# Nanobody variants against a DUF493 domain-containing protein

The target is a DUF493 domain-containing protein, and the sequence used here may cover just one domain of it.

Target sequence: MTDKSDAFYKKLKSQLADTALWPTEYLYKFIIPADEDKVKEIHTIFNDMGAVINTKASSKGTYSSVSVNVKMKNPDAVIAKYKEVGEKIEGVISL

Starting nanobody: DVQLVESGGGLVQPGGSLRLSCAASGFFFDEYVMSWFRQAPGKEREFIGAISRIGDVTYYADSEKGRFTISRDNSKNTLYLQMNSLRPEDTAVYYCAALTGAGFEDVGEYAYWGQGTLVTVSS

In silico complex, binder last:
């Protein structure tokens, strides 16, 4: 994990702890390369969590926008999923 | 009052290099995917590339792969575009933009734009 990644997630953890009571619904937004297997991997990563997942193709069809609305138990759990997505899916950009 | 201010444009000879900067203020820079666009005379604004909030993932339009490098420094609220091996067809106004929508290739996905910096590549 890079120093920039560590700093980003440390700040995010503090913000999440300060702005919500846990557990709470959390909305992830991802832009991923247009690839059926990568969209399926999002579903696998959030499997059995009661997640609501919506996917939209970009206007040029080169990317998919994927949202995941899911109840998360604490800020560390939110961050762990960001890290898991980034590790398992090449080219993902989180919003 | 969101502000994005590009700088570093100018006149350069073919084969030269330029580094553009985009200074951001009035919003939390590190919460946004940032992008570069350009607009040549008589043409529509064209996507160049995007960079993740952390700065660890970049994407470039196919036409620009290999010559341009996007980076960011979140501690300075600044986005960069390094342009190498410049050609006359790179002449354009270059814009930085903050992504507010769900996809990064279309201008309609961006609510925050700089006023642009002119790059002229001519012998």
């Amino acid at each position: 994990m890079t120093d920039k990644s560590d700093a980003f997630y440390k700040k995010l953890k503090s913000q999440l702890a300060d702005t919500a009571l846990w557990p709470t619904e959390y909305l992830y937004k991802f832009i991923i390369p247009a690839d059926e297997d990568k969209v399926k991997e999002i579903h696998t990563i959030f499997n059995d969590m009661g997640a609501v997942i919506n996917t939209k193709a970009s206007s040029k069809g080169t990317y998919s926008s994927v949202s995941v609305n899911v109840k998360m138990k604490n800020p560390d759990a939110v961050i762990a999923k960001y890290k898991e997505v980034g590790e398992k899916i090449e080219g993902v950009i989180s919003l | 009052d969101v502000q994005l201010v590009e700088s570093g444009g100018g006149l350069v000879q073919p084969g030269g290099s330029l580094r553009l900067s985009c200074a951001a203020s009035g919003f939390f820079f590190d919460e946004y995917v940032m992008s570069w666009f350009r607009q040549a005379p008589g043409k529509e604004r064209e996507f160049i590339g995007a960079i993740s909030r952390i700065g660890d993932v970049t994407y470039y339009a196919d036409s620009e792969k290999g010559r341009f490098t996007i980076s960011r420094d979140n501690s300075k609220n600044t986005l960069y575009l390094q342009m190498n091996s410049l050609r006359p067809e790179d002449t354009a106004v270059y814009y930085c933009a903050a992504l507010t929508g769900a996809g990064f290739e279309d201008v309609g996905e961006y609510a925050y734009w700089g006023q642009g910096t002119l790059v002229t590549v001519s012998s």

The site combines a helical face (K4, S5, F8, Y9, K11), a strand surface (I31, Y63, S65), the loop from S58 to T62 and the terminal stretch from G91 to L95. Numbering is sequential along each chain and follows no antibody scheme. Every structure and binding outcome here is computed, not measured.

In the starting nanobody, CDR2 residues R53 and I54 meet the target's helix, R53 and V57 touch the terminal stretch, and CDR3 covers the strands and loop. Each variant is compared with the baseline, the best design so far, and its mutations carry forward only if it becomes the new baseline.

## V57N and A102G

Together, V57N and A102G make predicted binding much weaker. Baseline V57 rests against target G91 and I93, and the A102 backbone hydrogen-bonds to target S65, but the variant has no reliable pose. Asparagine adds polarity at a nonpolar contact and glycine may loosen CDR3, so either could be responsible.

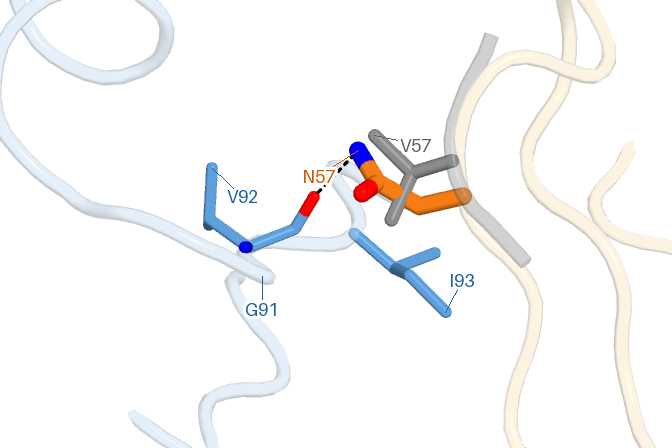
V57N beside target G91, V92 and I93, with the old side chain gray, the new one orange and target residues blue. These views use one predicted model apiece and draw its polar contacts as dashes; a bond that most other predictions lack is treated as absent in the text.

## L99S and A102V

With L99S and A102V, predicted binding falls sharply. Baseline L99 only grazes target I31 and L95, while A102 bonds to target S65. The variant cannot be placed with confidence, leaving lost support from leucine and crowding by valine as possible causes.

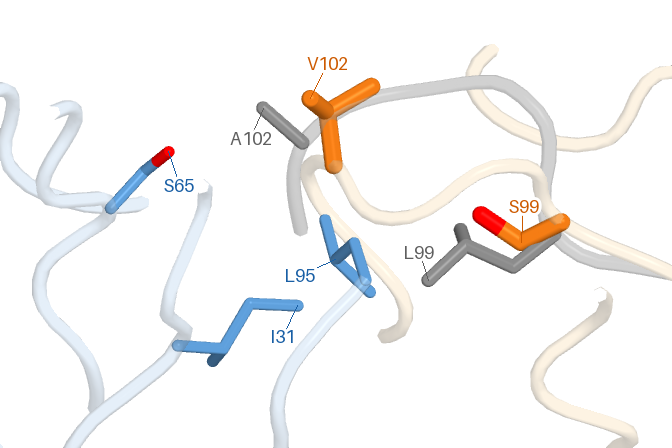
L99S and A102V laid onto the baseline pose, near target I31, S65 and L95.

## R53L and A102V

Pairing R53L with A102V gives far weaker predicted binding. Baseline R53 lies against target F8 and L95 and hydrogen-bonds to S94 and the backbones of S94 and L95. A leucine side chain cannot make those bonds, though no dependable pose emerges and valine may contribute too.

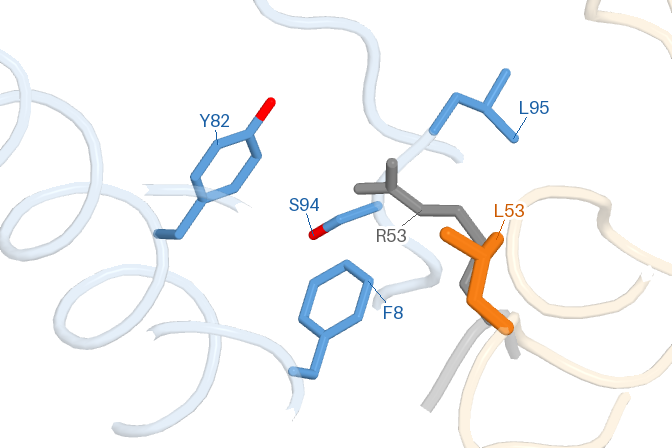
R53L among target F8, Y82, S94 and L95.

## R53L

R53L alone greatly weakens predicted binding. The pose is uncertain even with A102 intact, so this mutation suffices for the loss. Hydrophobic bulk near target F8 apparently cannot replace arginine's bonds to the terminal stretch.

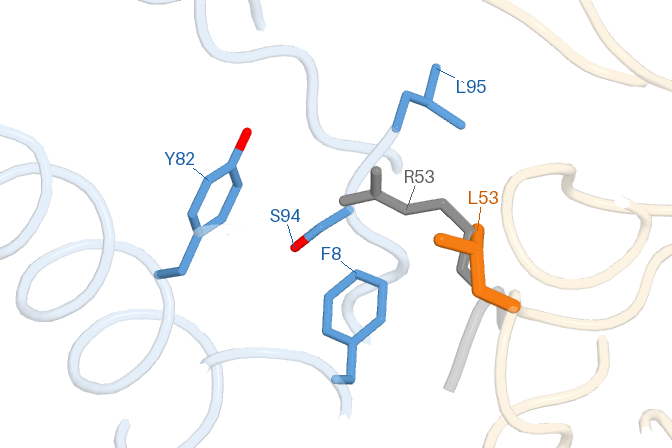
R53L with target F8, S94 and L95.

## F104Y and E105D

Predicted binding is much weaker with F104Y and E105D. Baseline F104 sits among target I31, Y63 and I93, while E105 touches target K60 and Y63 and hydrogen-bonds to T62. An added hydroxyl may suit the hydrophobic patch poorly, but the variant lacks a credible pose and the shorter acid's effect cannot be separated.

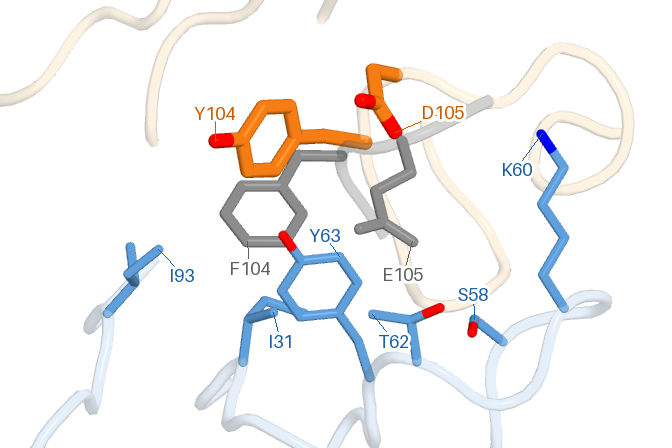
F104Y and E105D with target I31, K60, T62, Y63 and I93.

## A102T

A102T strengthens predicted binding and becomes the baseline. Alanine's backbone hydrogen bond to target S65 gives way to packing between threonine and target L95. The slightly larger side chain may fill space that alanine leaves open.

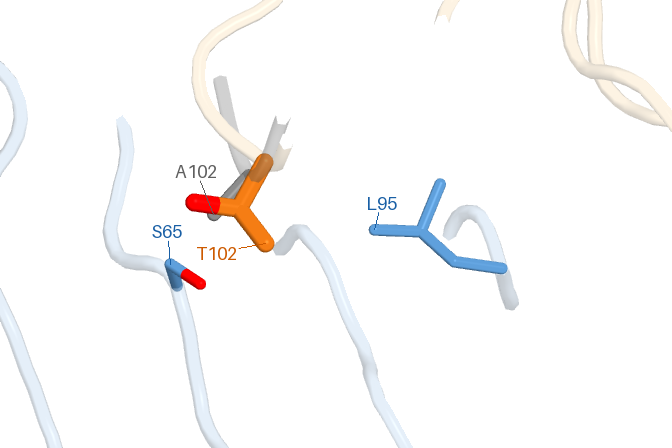
A102T beside target S65 and L95.

## I54H and L99F

The variant carrying I54H and L99F is predicted to bind far more weakly. Baseline I54 nestles against target K4, S5, F8 and Y9, and L99 brushes target I31 and L95. Rings may fit these aliphatic positions badly, although there is no trustworthy pose to confirm it.

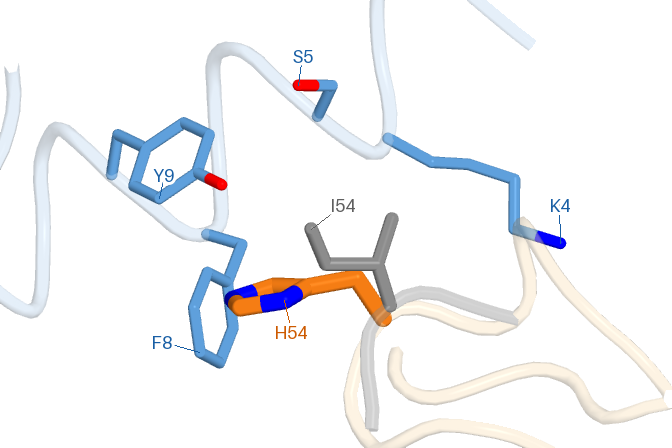
I54H laid onto the baseline pose, with target K4, S5, F8 and Y9.

## R53D and T102Y

R53D with T102Y causes a large drop in predicted binding. No reliable pose remains. Aspartate reverses the charge and removes arginine's hydrogen-bond donors near target S94, while tyrosine puts a large ring where threonine meets target L95. Either could disrupt the fit.

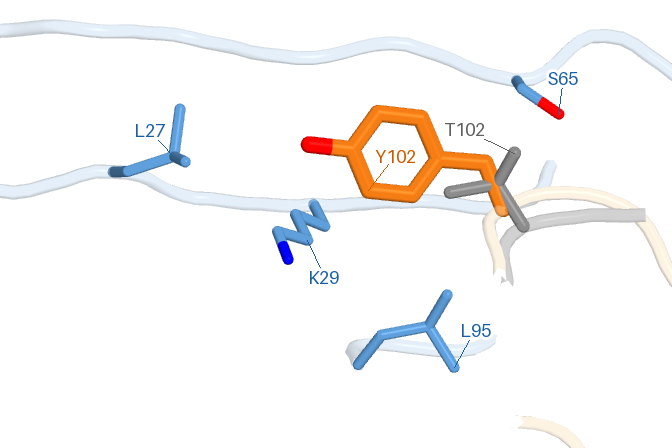
T102Y near target L27, K29, S65 and L95.

## F104M and E109D

Predicted binding grows stronger with F104M and E109D, and both carry forward. M104 keeps the packing against target I31 and Y63 and a backbone hydrogen bond to Y63, but gives up I93. Binder E105 gains a salt bridge to target K60. Flexible methionine may let CDR3 settle differently, though position 109, which has no lasting target contact before or after, could help indirectly.

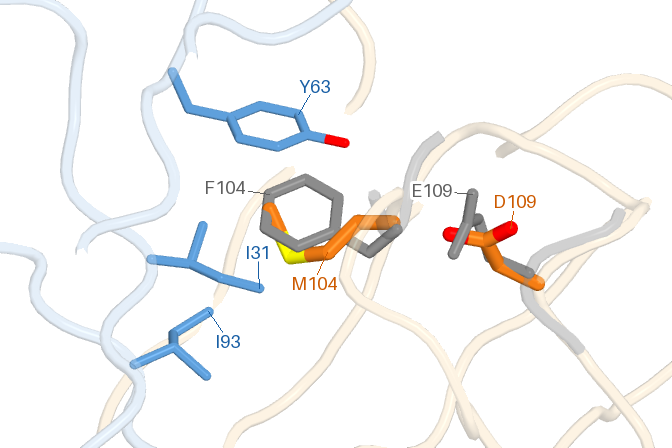
F104M and E109D, shown with target I31, Y63 and I93.

## L99I

L99I leaves predicted binding much weaker. Leucine lightly touches target I31 and L95, whereas isoleucine packs against L95, so the contacts do not explain the loss. Branching nearer the backbone might disturb the base of CDR3.

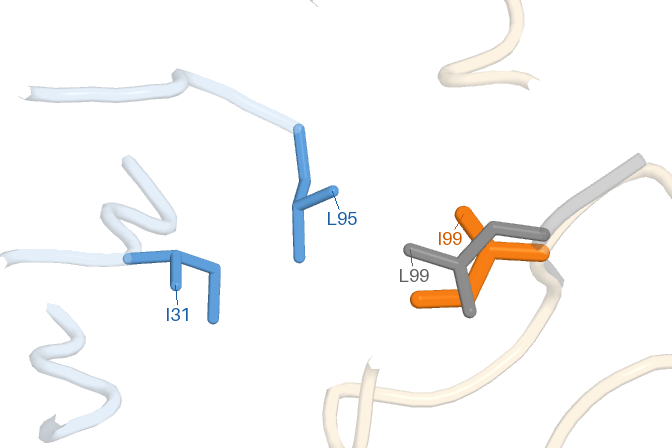
L99I next to target I31 and L95.

## R53S

R53S sharply reduces predicted binding. Serine keeps none of arginine's contacts with target F8, S94 and L95, and the nanobody shifts. Binder E31 loses a hydrogen bond to target Q15, and I54 leaves target K4 and S5, suggesting that arginine helps position the binder on the helix.

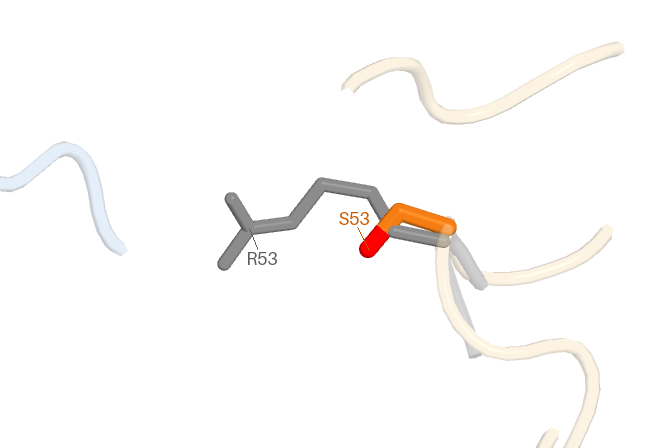
R53S with the old binder laid onto the new pose, and no target residue near enough to draw.

## T102L

With T102L, predicted binding is weaker. Threonine contacts target S65 and L95 in this baseline; leucine contacts K29 and S65 and makes a backbone hydrogen bond to S65. The new interactions apparently do not offset the extra bulk or the lost L95 contact.

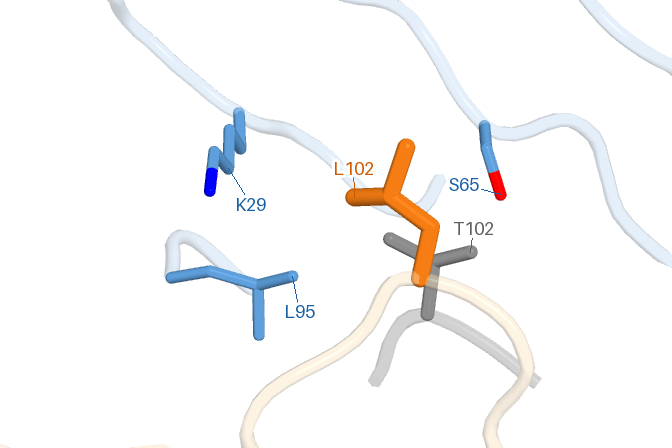
T102L among target K29, S65 and L95.

## I54S and M104I

Combining I54S and M104I makes predicted binding far weaker. The variant has no convincing pose. Serine is probably too small and polar to cover the target helix around F8 and Y9, but the shape facing target I31 and Y63 changes at the same time.

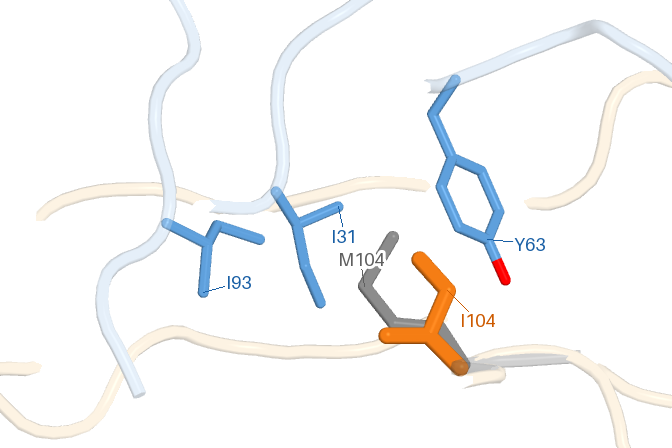
M104I laid onto the baseline pose, beside target I31, Y63 and I93.

## M104I and E105D

M104I with E105D yields stronger predicted binding and sets a new baseline. I104 still packs against target I31 and Y63. D105 trades the salt bridge with target K60 for a hydrogen bond to S58 and packing against Y63, and both positions lose their backbone bonds to Y63.

Elsewhere, binder framework residue F47 now meets target Y63, while binder Y59 releases target T62, bonds to the I31 backbone and touches P33. The gain may come from this broader fit, with neither mutation isolated. Since I104 is tolerated here, I54S is the likelier cause of the preceding loss.

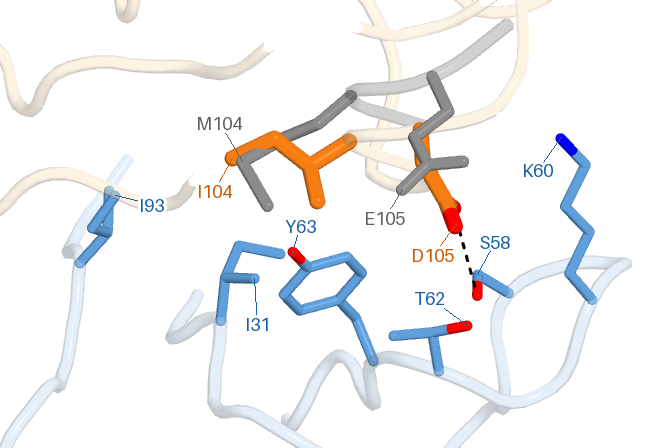
M104I and E105D with target I31, S58, K60, T62 and Y63.

## I51W and Y59F

Predicted binding drops steeply with I51W and Y59F. Baseline Y59 spans target I31, P33, Y63, G91 and I93 and hydrogen-bonds to the backbones of I31 and G91; binder I51 only skims I93. Losing the hydroxyl could release those bonds, and tryptophan could strain the nanobody's own packing. The variant's placement is too uncertain to tell.

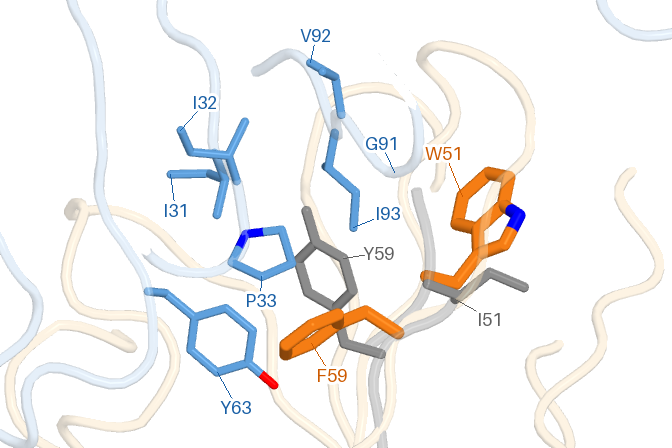
I51W and Y59F laid onto the baseline pose, near target I31, P33, Y63, G91 and I93.

## V57L and D106G

V57L plus D106G gives much weaker predicted binding. L57 keeps target G91 and I93 and adds V92, but G106 loses aspartate's hydrogen bonds to the side chain and backbone of target S59. Binder F47, Y59 and D105 also lose interactions with target Y63, I31 and S58, respectively. Releasing the S59 loop is a plausible cause, though leucine may also disturb the fit.

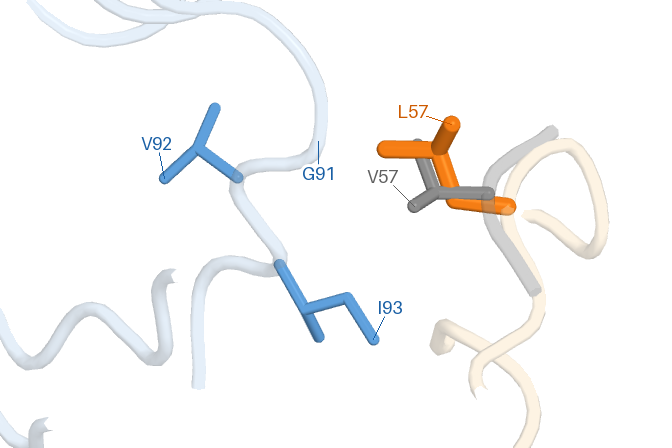
V57L against target G91, V92 and I93.

## R53V

The R53V variant is predicted to bind much more weakly. Valine still touches target F8 but loses every interaction with S94 and L95. Binder I54 also leaves target K4, and binder F47 and D105 leave target Y63. Contact with F8 alone seems insufficient at this position.

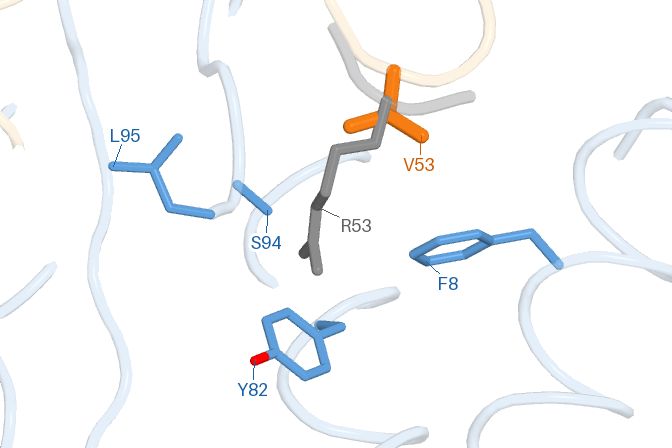
R53V shown with target F8, S94 and L95.

## R53Y and D106A

R53Y and D106A together weaken predicted binding greatly. Y53 touches target S94 and L95 and keeps a bond to the S94 backbone, but loses F8, while A106 lets go of target S59. The pose moves, breaking the links from binder D30 to target K11, E31 to Q15 and F47 to Y63. Both mutations may contribute.

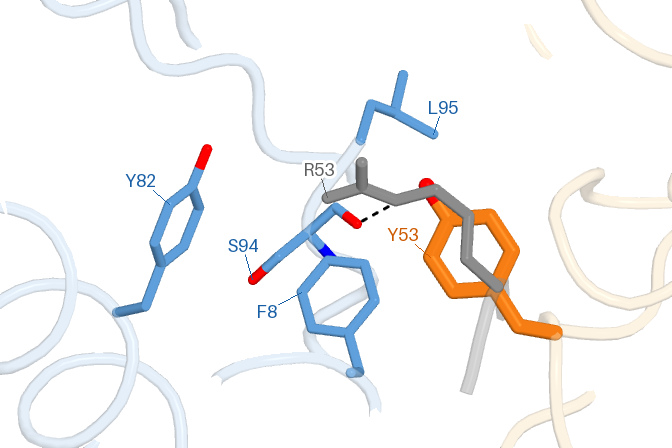
R53Y near target F8, Y82, S94 and L95.

## A102T, F104I, E105D and E109D combined

The best design carries A102T, F104I, E105D and E109D. Its predicted binding is far stronger than that of the starting nanobody, and its interface is modelled with confidence.

Final sequence: DVQLVESGGGLVQPGGSLRLSCAASGFFFDEYVMSWFRQAPGKEREFIGAISRIGDVTYYADSEKGRFTISRDNSKNTLYLQMNSLRPEDTAVYYCAALTGTGIDDVGDYAYWGQGTLVTVSS

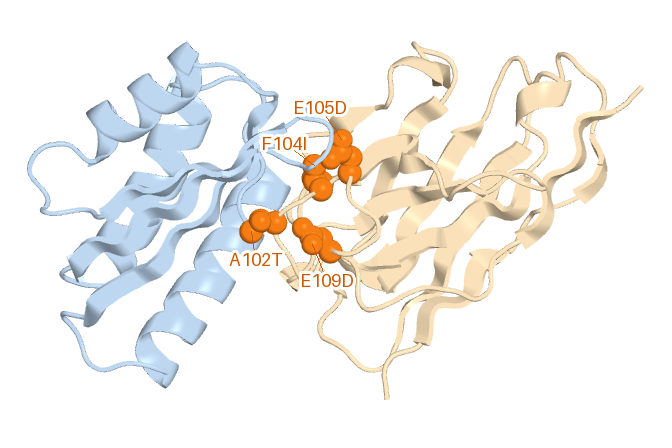
The whole final complex, with the target pale blue, the binder pale orange and side chains that differ from the start as orange spheres.

## What this target wants from a binder

The predictions most clearly favor arginine at binder position 53, where it lies against target F8 while bonding to S94 and L95. Leucine, serine and valine each fare much worse on their own. Position 99 favors leucine over isoleucine, and position 102 favors threonine over both smaller alanine and larger leucine.

Evidence elsewhere comes from paired mutations and is less certain. It favors aliphatic I54 on the target helix, compact V57 against target G91 and I93, and Y59 with its hydroxyl available to the target backbone. In CDR3, it favors a nonaromatic hydrophobic residue at 104 against target I31 and Y63, best as isoleucine alongside D105, with D105 and D106 bonding to target S58 and S59.

The predictions argue against replacing R53, adding bulk beyond threonine at 102, or stripping the polar groups from Y59 and D106. Conservative swaps also need caution, since L99 makes little target contact yet tolerates even its isomer poorly.